A binder for this site on bacterial large ribosomal subunit protein uL29 had to cope with mixed chemistry. One helical stretch of the target presented two phenylalanine rings among three arginines, so greasy surface and positive charge lay side by side. Arginine itself can be met in two ways, by pairing with its charged tip or by lying along its hydrocarbon stem.

Target sequence: MARLKAPELRELDVEELERRLAETRRELFNLRFQHATGQLENTGQLREVRRNIARLLTVLNQKRQEK

Starting minibinder, 81 residues: PTLIERVLRLFAEFLDEMEADVLAAAGEDREKARRRLRAIAEARREIAEAAREGRGVKPPEELAGEFYQIALRAFYVVYYQ

Predicted starting complex, target first:
Amino acid sequence: MARLKAPELRELDVEELERRLAETRRELFNLRFQHATGQLENTGQLREVRRNIARLLTVLNQKRQEK
Amino acid sequence: PTLIERVLRLFAEFLDEMEADVLAAAGEDREKARRRLRAIAEARREIAEAAREGRGVKPPEELAGEFYQIALRAFYVVYYQ
């Protein structure tokens, strides 16, 4: 699971960031399901996806305020 | 806890988190918030019904898949619509 970096995220517009956020939330949903069913071997993936969601939300909030 | 108990708790938590997100954003568009809250409430009802009808009858993995699909529909209403 790749870590998202803020400088790269700031280059995206709000629409693309929202799309990325929804996709990342779906990935977390899938990983949580895999974890609950005993299929997830690397629980660090959960933490990294949660951190990516936080990074996306931070950049989104910054962009929405800059309007 | 059994597989079904674990996944029921998971989906209850997931729907709770979606609800919190909707409520945090609700001040900007009340009609959108109502629609999203309705979808979450429907998902809770549908999961409870599926559990009542399916526990002890269906393979647990099949039943968990049904919960997943119900929650995913609410997910799409909340985050994509």

All structures and binding effects here were computed rather than measured, and they may be mistaken.

The starting binder met the target with its first and third helices. Binder L10, F11, F14, A64, Y68, A71 and L72 gathered around target F29 and F33. Binder E13 and E17 formed salt bridges with target R32, and binder D21 with target R25. Toward the ends of the site, binder L3 and R6 reached target T37 and A36, while binder F75, Y76, Y79 and Y80 faced target A22, R25 and R26. Each trial mutated the best binder so far, called the baseline.

## Trial 1: positions 72 and 76

The predicted effect on affinity of L to Y at position 72, with Y to L at position 76, was beneficial. On the third helix, binder Y72 kept the leucine's packing against target R26 and F29 and added a hydrogen bond to R26. Binder Y76 had bonded to that arginine, whereas L76 only grazed it. Combining packing and hydrogen bonding in one side chain may have suited this mixed surface. Both mutations entered the baseline.

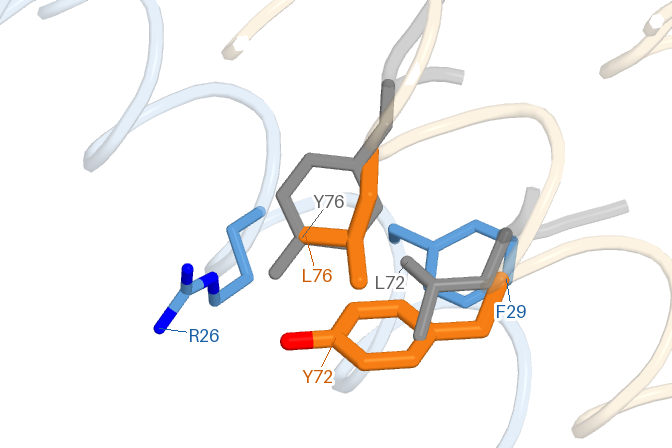
L to Y at position 72 and Y to L at position 76, with old side chains in gray, new ones in orange, and target R26 and F29 in blue. These views use one predicted model apiece and draw its polar contacts as dashes; the text counts only contacts that most of the models share.

## Trial 2: positions 10 and 21

With L to D at position 10 and D to W at position 21, modelled binding was greatly diminished. On the first helix, binder L10 had rested against target R32 and F33. D10 formed a salt bridge with R32 but let go of F33, while binder W21 merely leaned on target R25, without the former charge pairing. The new bridge apparently could not repay those losses.

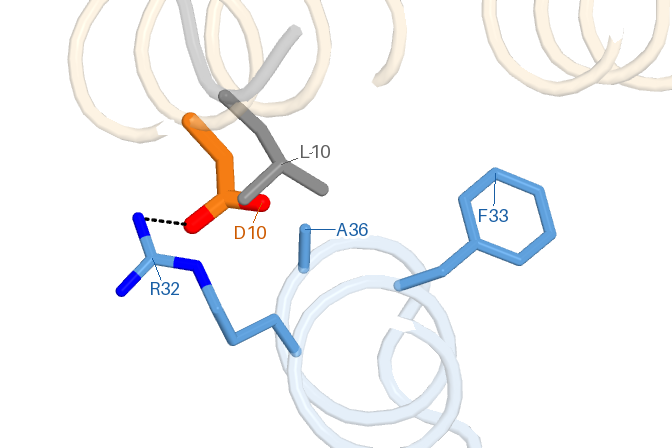
L to D at position 10, beside target R32, F33 and A36.

## Trial 3: positions 16 and 68

Compared with the baseline, the binder carrying D to G at position 16 and Y to F at position 68 showed a loss of predicted affinity. Binder F68 still met target F29 and F33 but lacked the hydroxyl that had bonded to target N30. Position 16 made no lasting target contact in either form, although glycine tends to destabilize a helix. Either mutation could have been responsible.

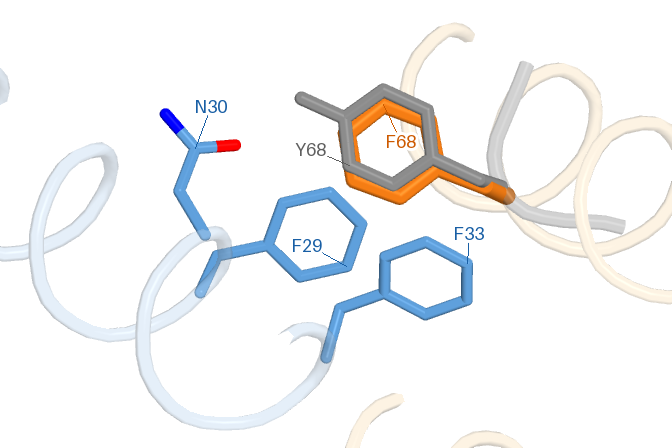
Y to F at position 68, with target F29, N30 and F33.

## Trial 4: positions 72 and 75

Against the baseline, the variant with Y to W at position 72 and F to Y at position 75 lost heavily on computed affinity. Binder W72 stayed against target R26 but gave up both the hydrogen bond to it and the contact with target F29. Binder Y75 bonded to the backbone of target A22 and left target R25. The bulkier side chains may have fitted poorly.

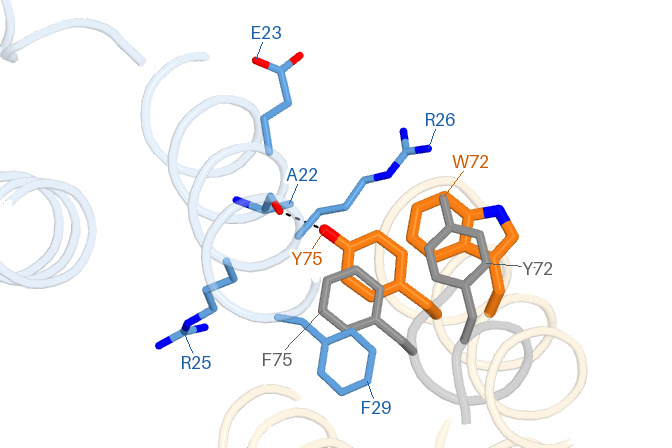
Y to W at position 72 and F to Y at position 75, near target A22, R25, R26 and F29.

## Trial 5: positions 7 and 10

The expected effect of V to S at position 7 and L to W at position 10 was severely detrimental. Binder V7 and L10 had both touched target F33, but the mutant could not be placed reliably on the target, so no new contacts explained the result. Polar serine and bulky tryptophan were both plausible causes.

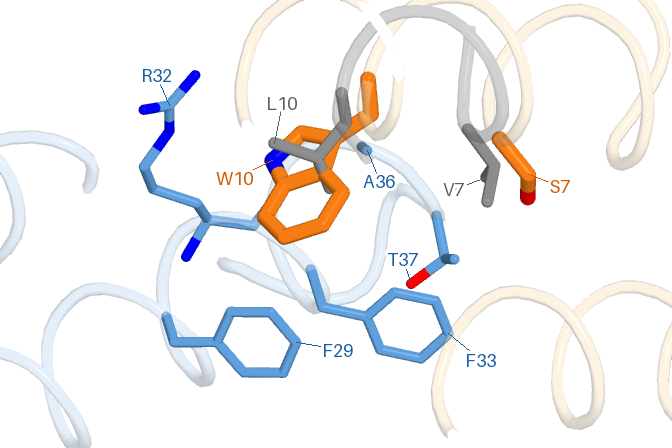
V to S at position 7 and L to W at position 10, with target F29, R32, F33, A36 and T37.

## Trial 6: positions 10 and 13

In the mutant with L to P at position 10 and E to N at position 13, predicted binding fell steeply. Binder N13 lost the glutamate's salt bridge to target R32, and binder P10 lay against target F33 and T37. The whole binder shifted, detaching its L3, R6 and F11 from target T37, A36 and F29, respectively. Proline cannot donate a backbone hydrogen bond and may have distorted the first helix.

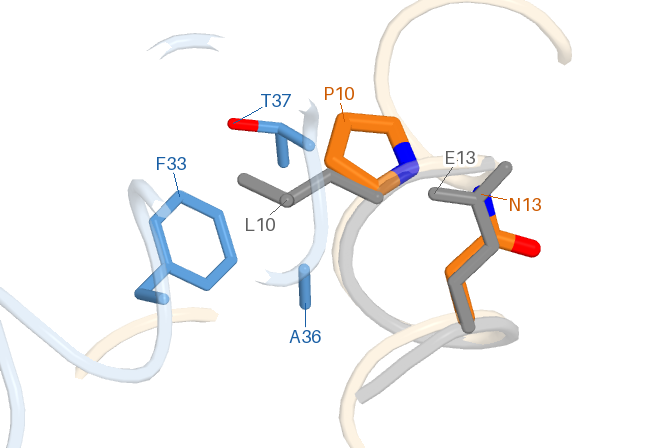
L to P at position 10 and E to N at position 13, near target F33, A36 and T37, with the old binder laid onto the new pose.

## Trial 7: positions 10 and 72

Relative to the baseline, the binder with L to A at position 10 and Y to L at position 72 showed lower computed affinity. Binder A10 only brushed target R32 and A36 and fell short of F33. Binder L72 retained target F29 but no longer engaged R26. Each smaller side chain covered less of the target, which probably contributed.

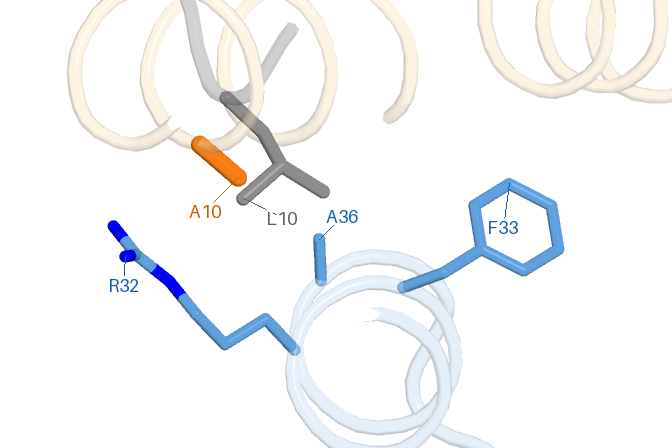
L to A at position 10, facing target R32, F33 and A36.

## Trial 8: positions 10 and 21

The variant with L to Y at position 10 and D to T at position 21 lost to the baseline by a wide margin in predicted affinity. Binder Y10 kept the leucine's contacts, reached target A36 and bonded to the backbone of target F29. However, binder T21 released target R25, binder E13 lost its bridge to target R32, and binder A64 left target F33. Gains at one residue were apparently outweighed by losses around it.

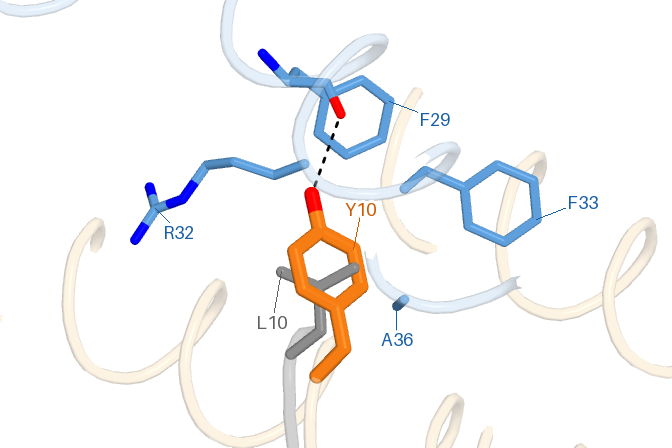
L to Y at position 10, among target F29, R32, F33 and A36.

## Trial 9: positions 6 and 71

The modelled effect of R to G at position 6 and A to T at position 71 was strongly detrimental. Binder G6 lost the arginine's hydrogen bond to the backbone of target A36, while binder T71 touched target F29 as alanine had. Beyond the missing bond, both new residues favor helices less than those they replaced, which may have added to the cost.

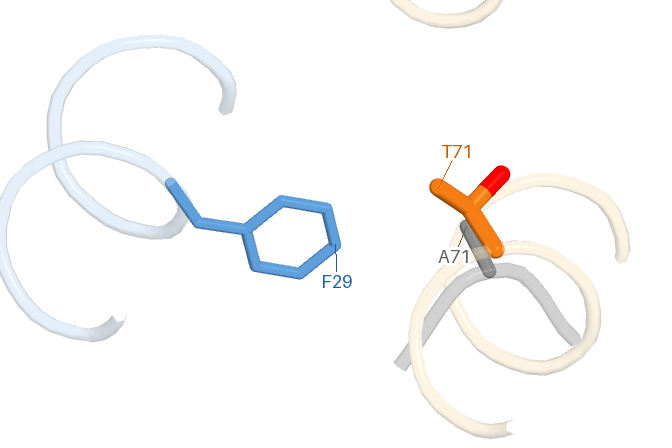
A to T at position 71, next to target F29.

## Trial 10: positions 7 and 71

With V to P at position 7 and A to F at position 71, expected binding was sharply diminished. Binder P7 lost the valine's contact with target F33, and binder L3 came away from target T37. Binder F71 still met target F29, but its neighbor Y72 no longer did. The large ring may have crowded that spot while proline disturbed the first helix.

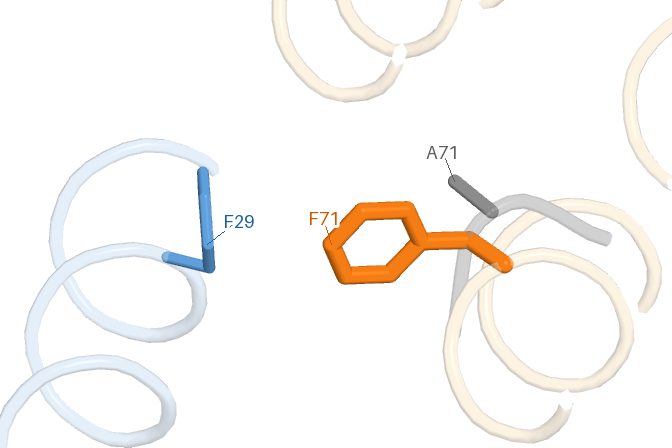
A to F at position 71, next to target F29.

## Trial 11: positions 11 and 68

Compared with the baseline, the binder carrying F to Y at position 11 and Y to I at position 68 showed a large loss of predicted affinity. Both original residues had lain against target F29 and F33. No trustworthy arrangement of the mutant complex emerged, so contacts could not reveal whether the added hydroxyl, isoleucine's branch near the backbone, or their combination was to blame.

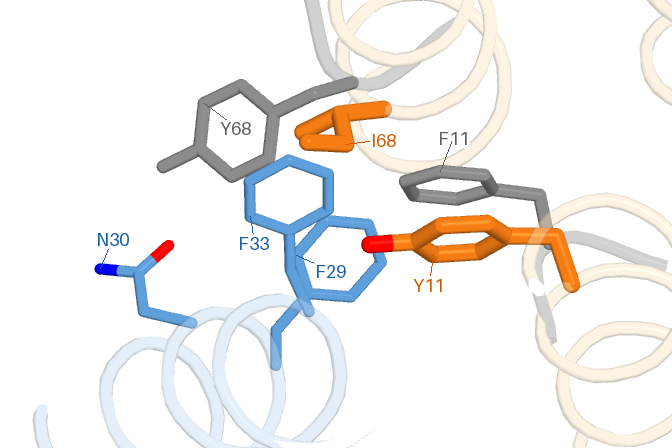
F to Y at position 11 and Y to I at position 68, with target F29, N30 and F33.

## Trial 12: positions 11 and 80

The variant with F to R at position 11 and Y to F at position 80 trailed far behind the baseline on computed affinity. Binder R11 found no stable partner where phenylalanine had covered target F29 and F33, and binder A64 also left F33. Binder F80 stayed against target A22 and R26, without the hydrogen bond to R26. Trading a central hydrophobic ring for a charge seemed the likelier cause.

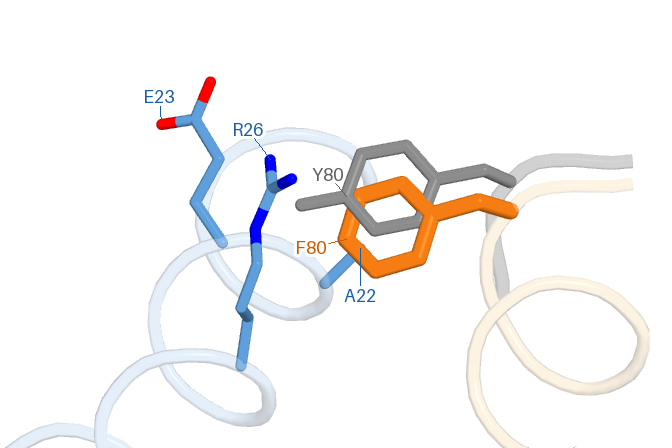
Y to F at position 80, near target A22, E23 and R26.

## Trial 13: positions 14 and 68

The predicted effect of F to M at position 14 and Y to L at position 68 was strongly beneficial. Binder M14 kept the contacts with target F29 and R32, and binder L68 kept target F29 and F33 while giving up N30. Binder L10 additionally reached target A36. The hydrogen bond to N30 was thus dispensable in this setting. Slimmer side chains may have nested better around the target's rings, though neither mutation could be credited alone. Both joined the baseline.

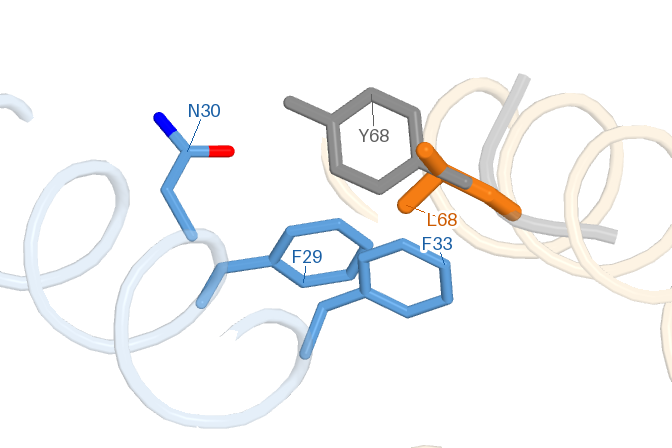
Y to L at position 68, with target F29, N30 and F33.

## Trial 14: positions 14 and 72

With M to I at position 14 and Y to H at position 72, modelled binding was roughly preserved. Binder I14 touched target F29 and R32 as methionine had. Binder H72 held on to F29 but left target R26, which binder Y80 now lay against, perhaps in compensation. Neither mutation was carried forward.

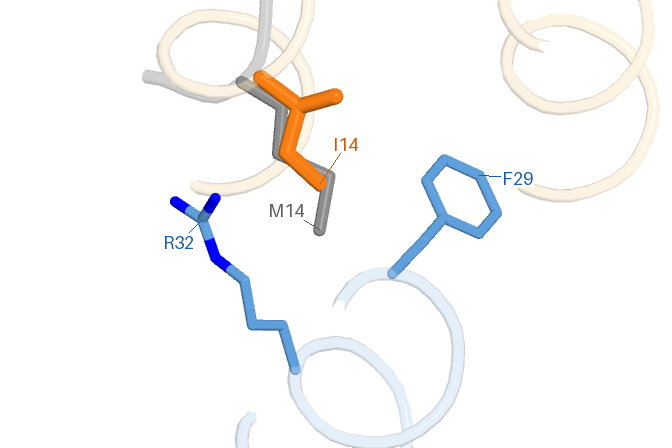
M to I at position 14, beside target F29 and R32.

## Trial 15: positions 10 and 72

Relative to the baseline, the binder carrying L to F at position 10 and Y to W at position 72 showed a steep drop in expected affinity. Binder L10 had fitted against target R32, F33 and A36, and binder Y72 against target R26 and F29. The mutant's placement was too uncertain to interpret, though excess bulk would agree with the earlier results for large rings at these positions.

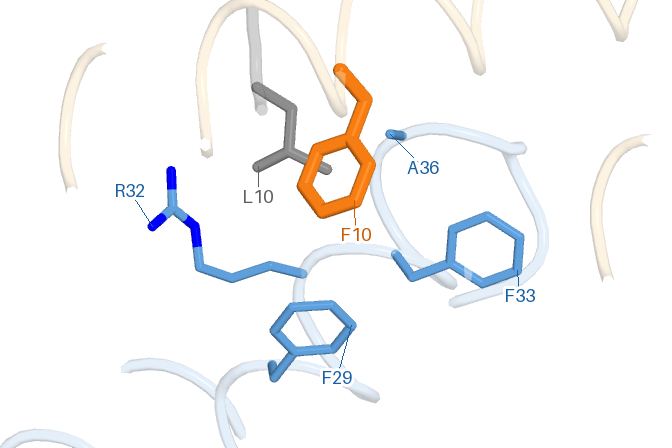
L to F at position 10, with target F29, R32, F33 and A36.

## Trial 16: positions 11 and 80

Against the baseline, the variant with F to Y at position 11 and Y to F at position 80 roughly tied on predicted affinity. Binder Y11 maintained the packing with target F29 and F33. Binder F80 lost a hydrogen bond to the backbone of target A22 but rested against A22 and R26. This tolerance suggested that the partner mutations drove the losses in trials 11 and 12, although the baseline had since changed. The pair was not kept.

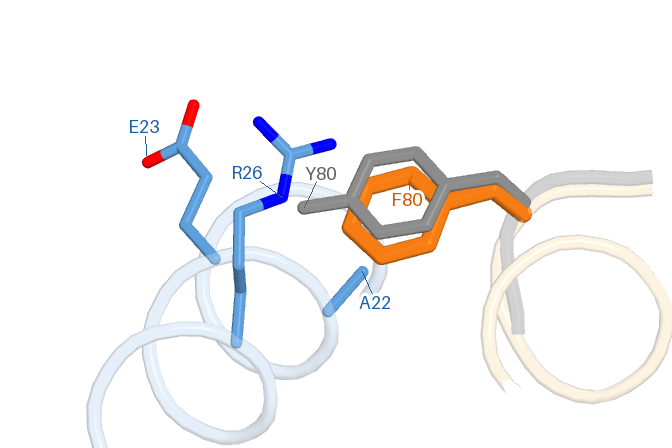
Y to F at position 80, alongside target A22, E23 and R26.

## Trial 17: positions 6 and 21

The computed effect of R to L at position 6 and D to E at position 21 was detrimental. Binder E21 conserved the salt bridge to target R25, whereas binder L6 only skimmed target A36 and could not bond to its backbone. Because leucine suits helices well, the missing bond was the more plausible explanation, though the longer acid might also have contributed.

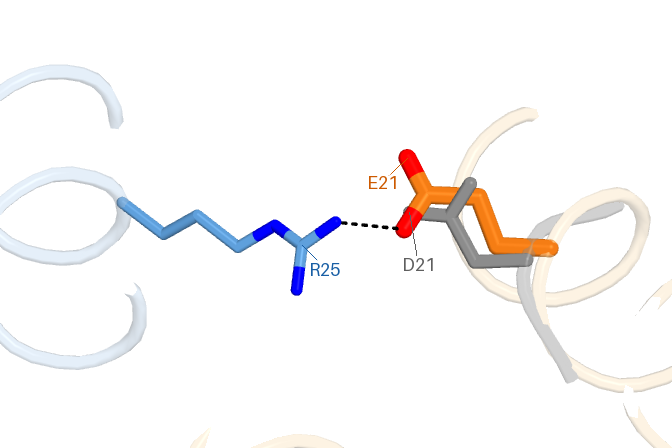
D to E at position 21, opposite target R25.

## Trial 18: positions 11 and 14

In the mutant with F to L at position 11 and M to L at position 14, predicted binding was greatly diminished. Binder L11 scarcely reached target F29 and lost F33. Binder L14 kept F29 but left target R32, and binder A71 also parted from F29. Hydrophobic character alone was apparently insufficient without suitable reach and shape.

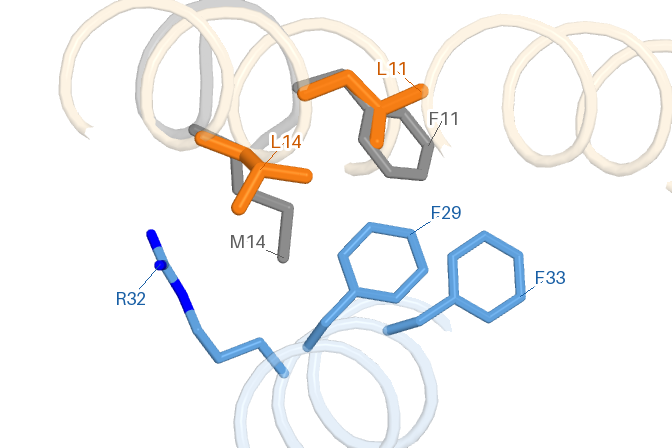
F to L at position 11 and M to L at position 14, with target F29, R32 and F33.

## The resulting design

The best design overall came from trial 13, with predicted binding far better than that of the start. It carried F to M at position 14, Y to L at position 68, L to Y at position 72 and Y to L at position 76, and its interface was modelled with confidence.

Final sequence: PTLIERVLRLFAEMLDEMEADVLAAAGEDREKARRRLRAIAEARREIAEAAREGRGVKPPEELAGEFLQIAYRAFLVVYYQ

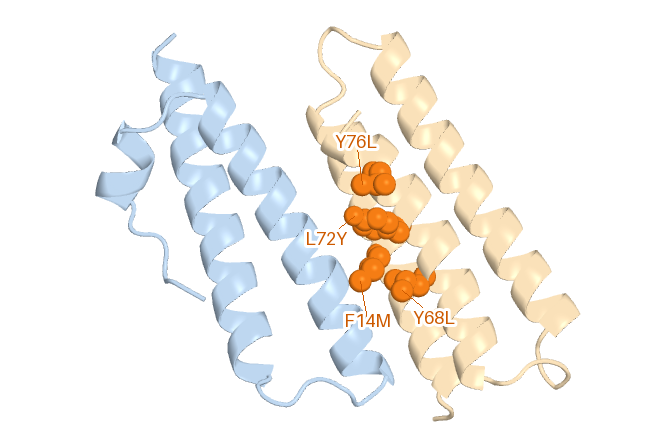
The whole final complex, with the target in pale blue, the binder in pale orange and the side chains that differ from the start as orange spheres.

## What this target wanted

The predictions favored a closely fitted hydrophobic surface around target F29 and F33, built from binder V7, L10, an aromatic ring at position 11, M14, L68 and a small A71. Tyrosine at position 11 and isoleucine at position 14 were tolerated in the pairs tested. Binder Y72 spanned target F29 and R26, and histidine was tolerated there too.

Around that center, the favored designs paired binder E13 and E17 with target R32, an acid at position 21 with target R25, and binder R6 with the backbone of target A36. Aromatic rings at binder positions 75, 79 and 80 covered the end near target A22, R25 and R26.

Since mutations came in pairs, individual preferences remained inferences. Within that limit, the predictions argued against replacing binder L10, putting arginine or leucine at position 11, enlarging position 71, using tryptophan at position 72, removing the salt bridges, or introducing proline or glycine into the first helix.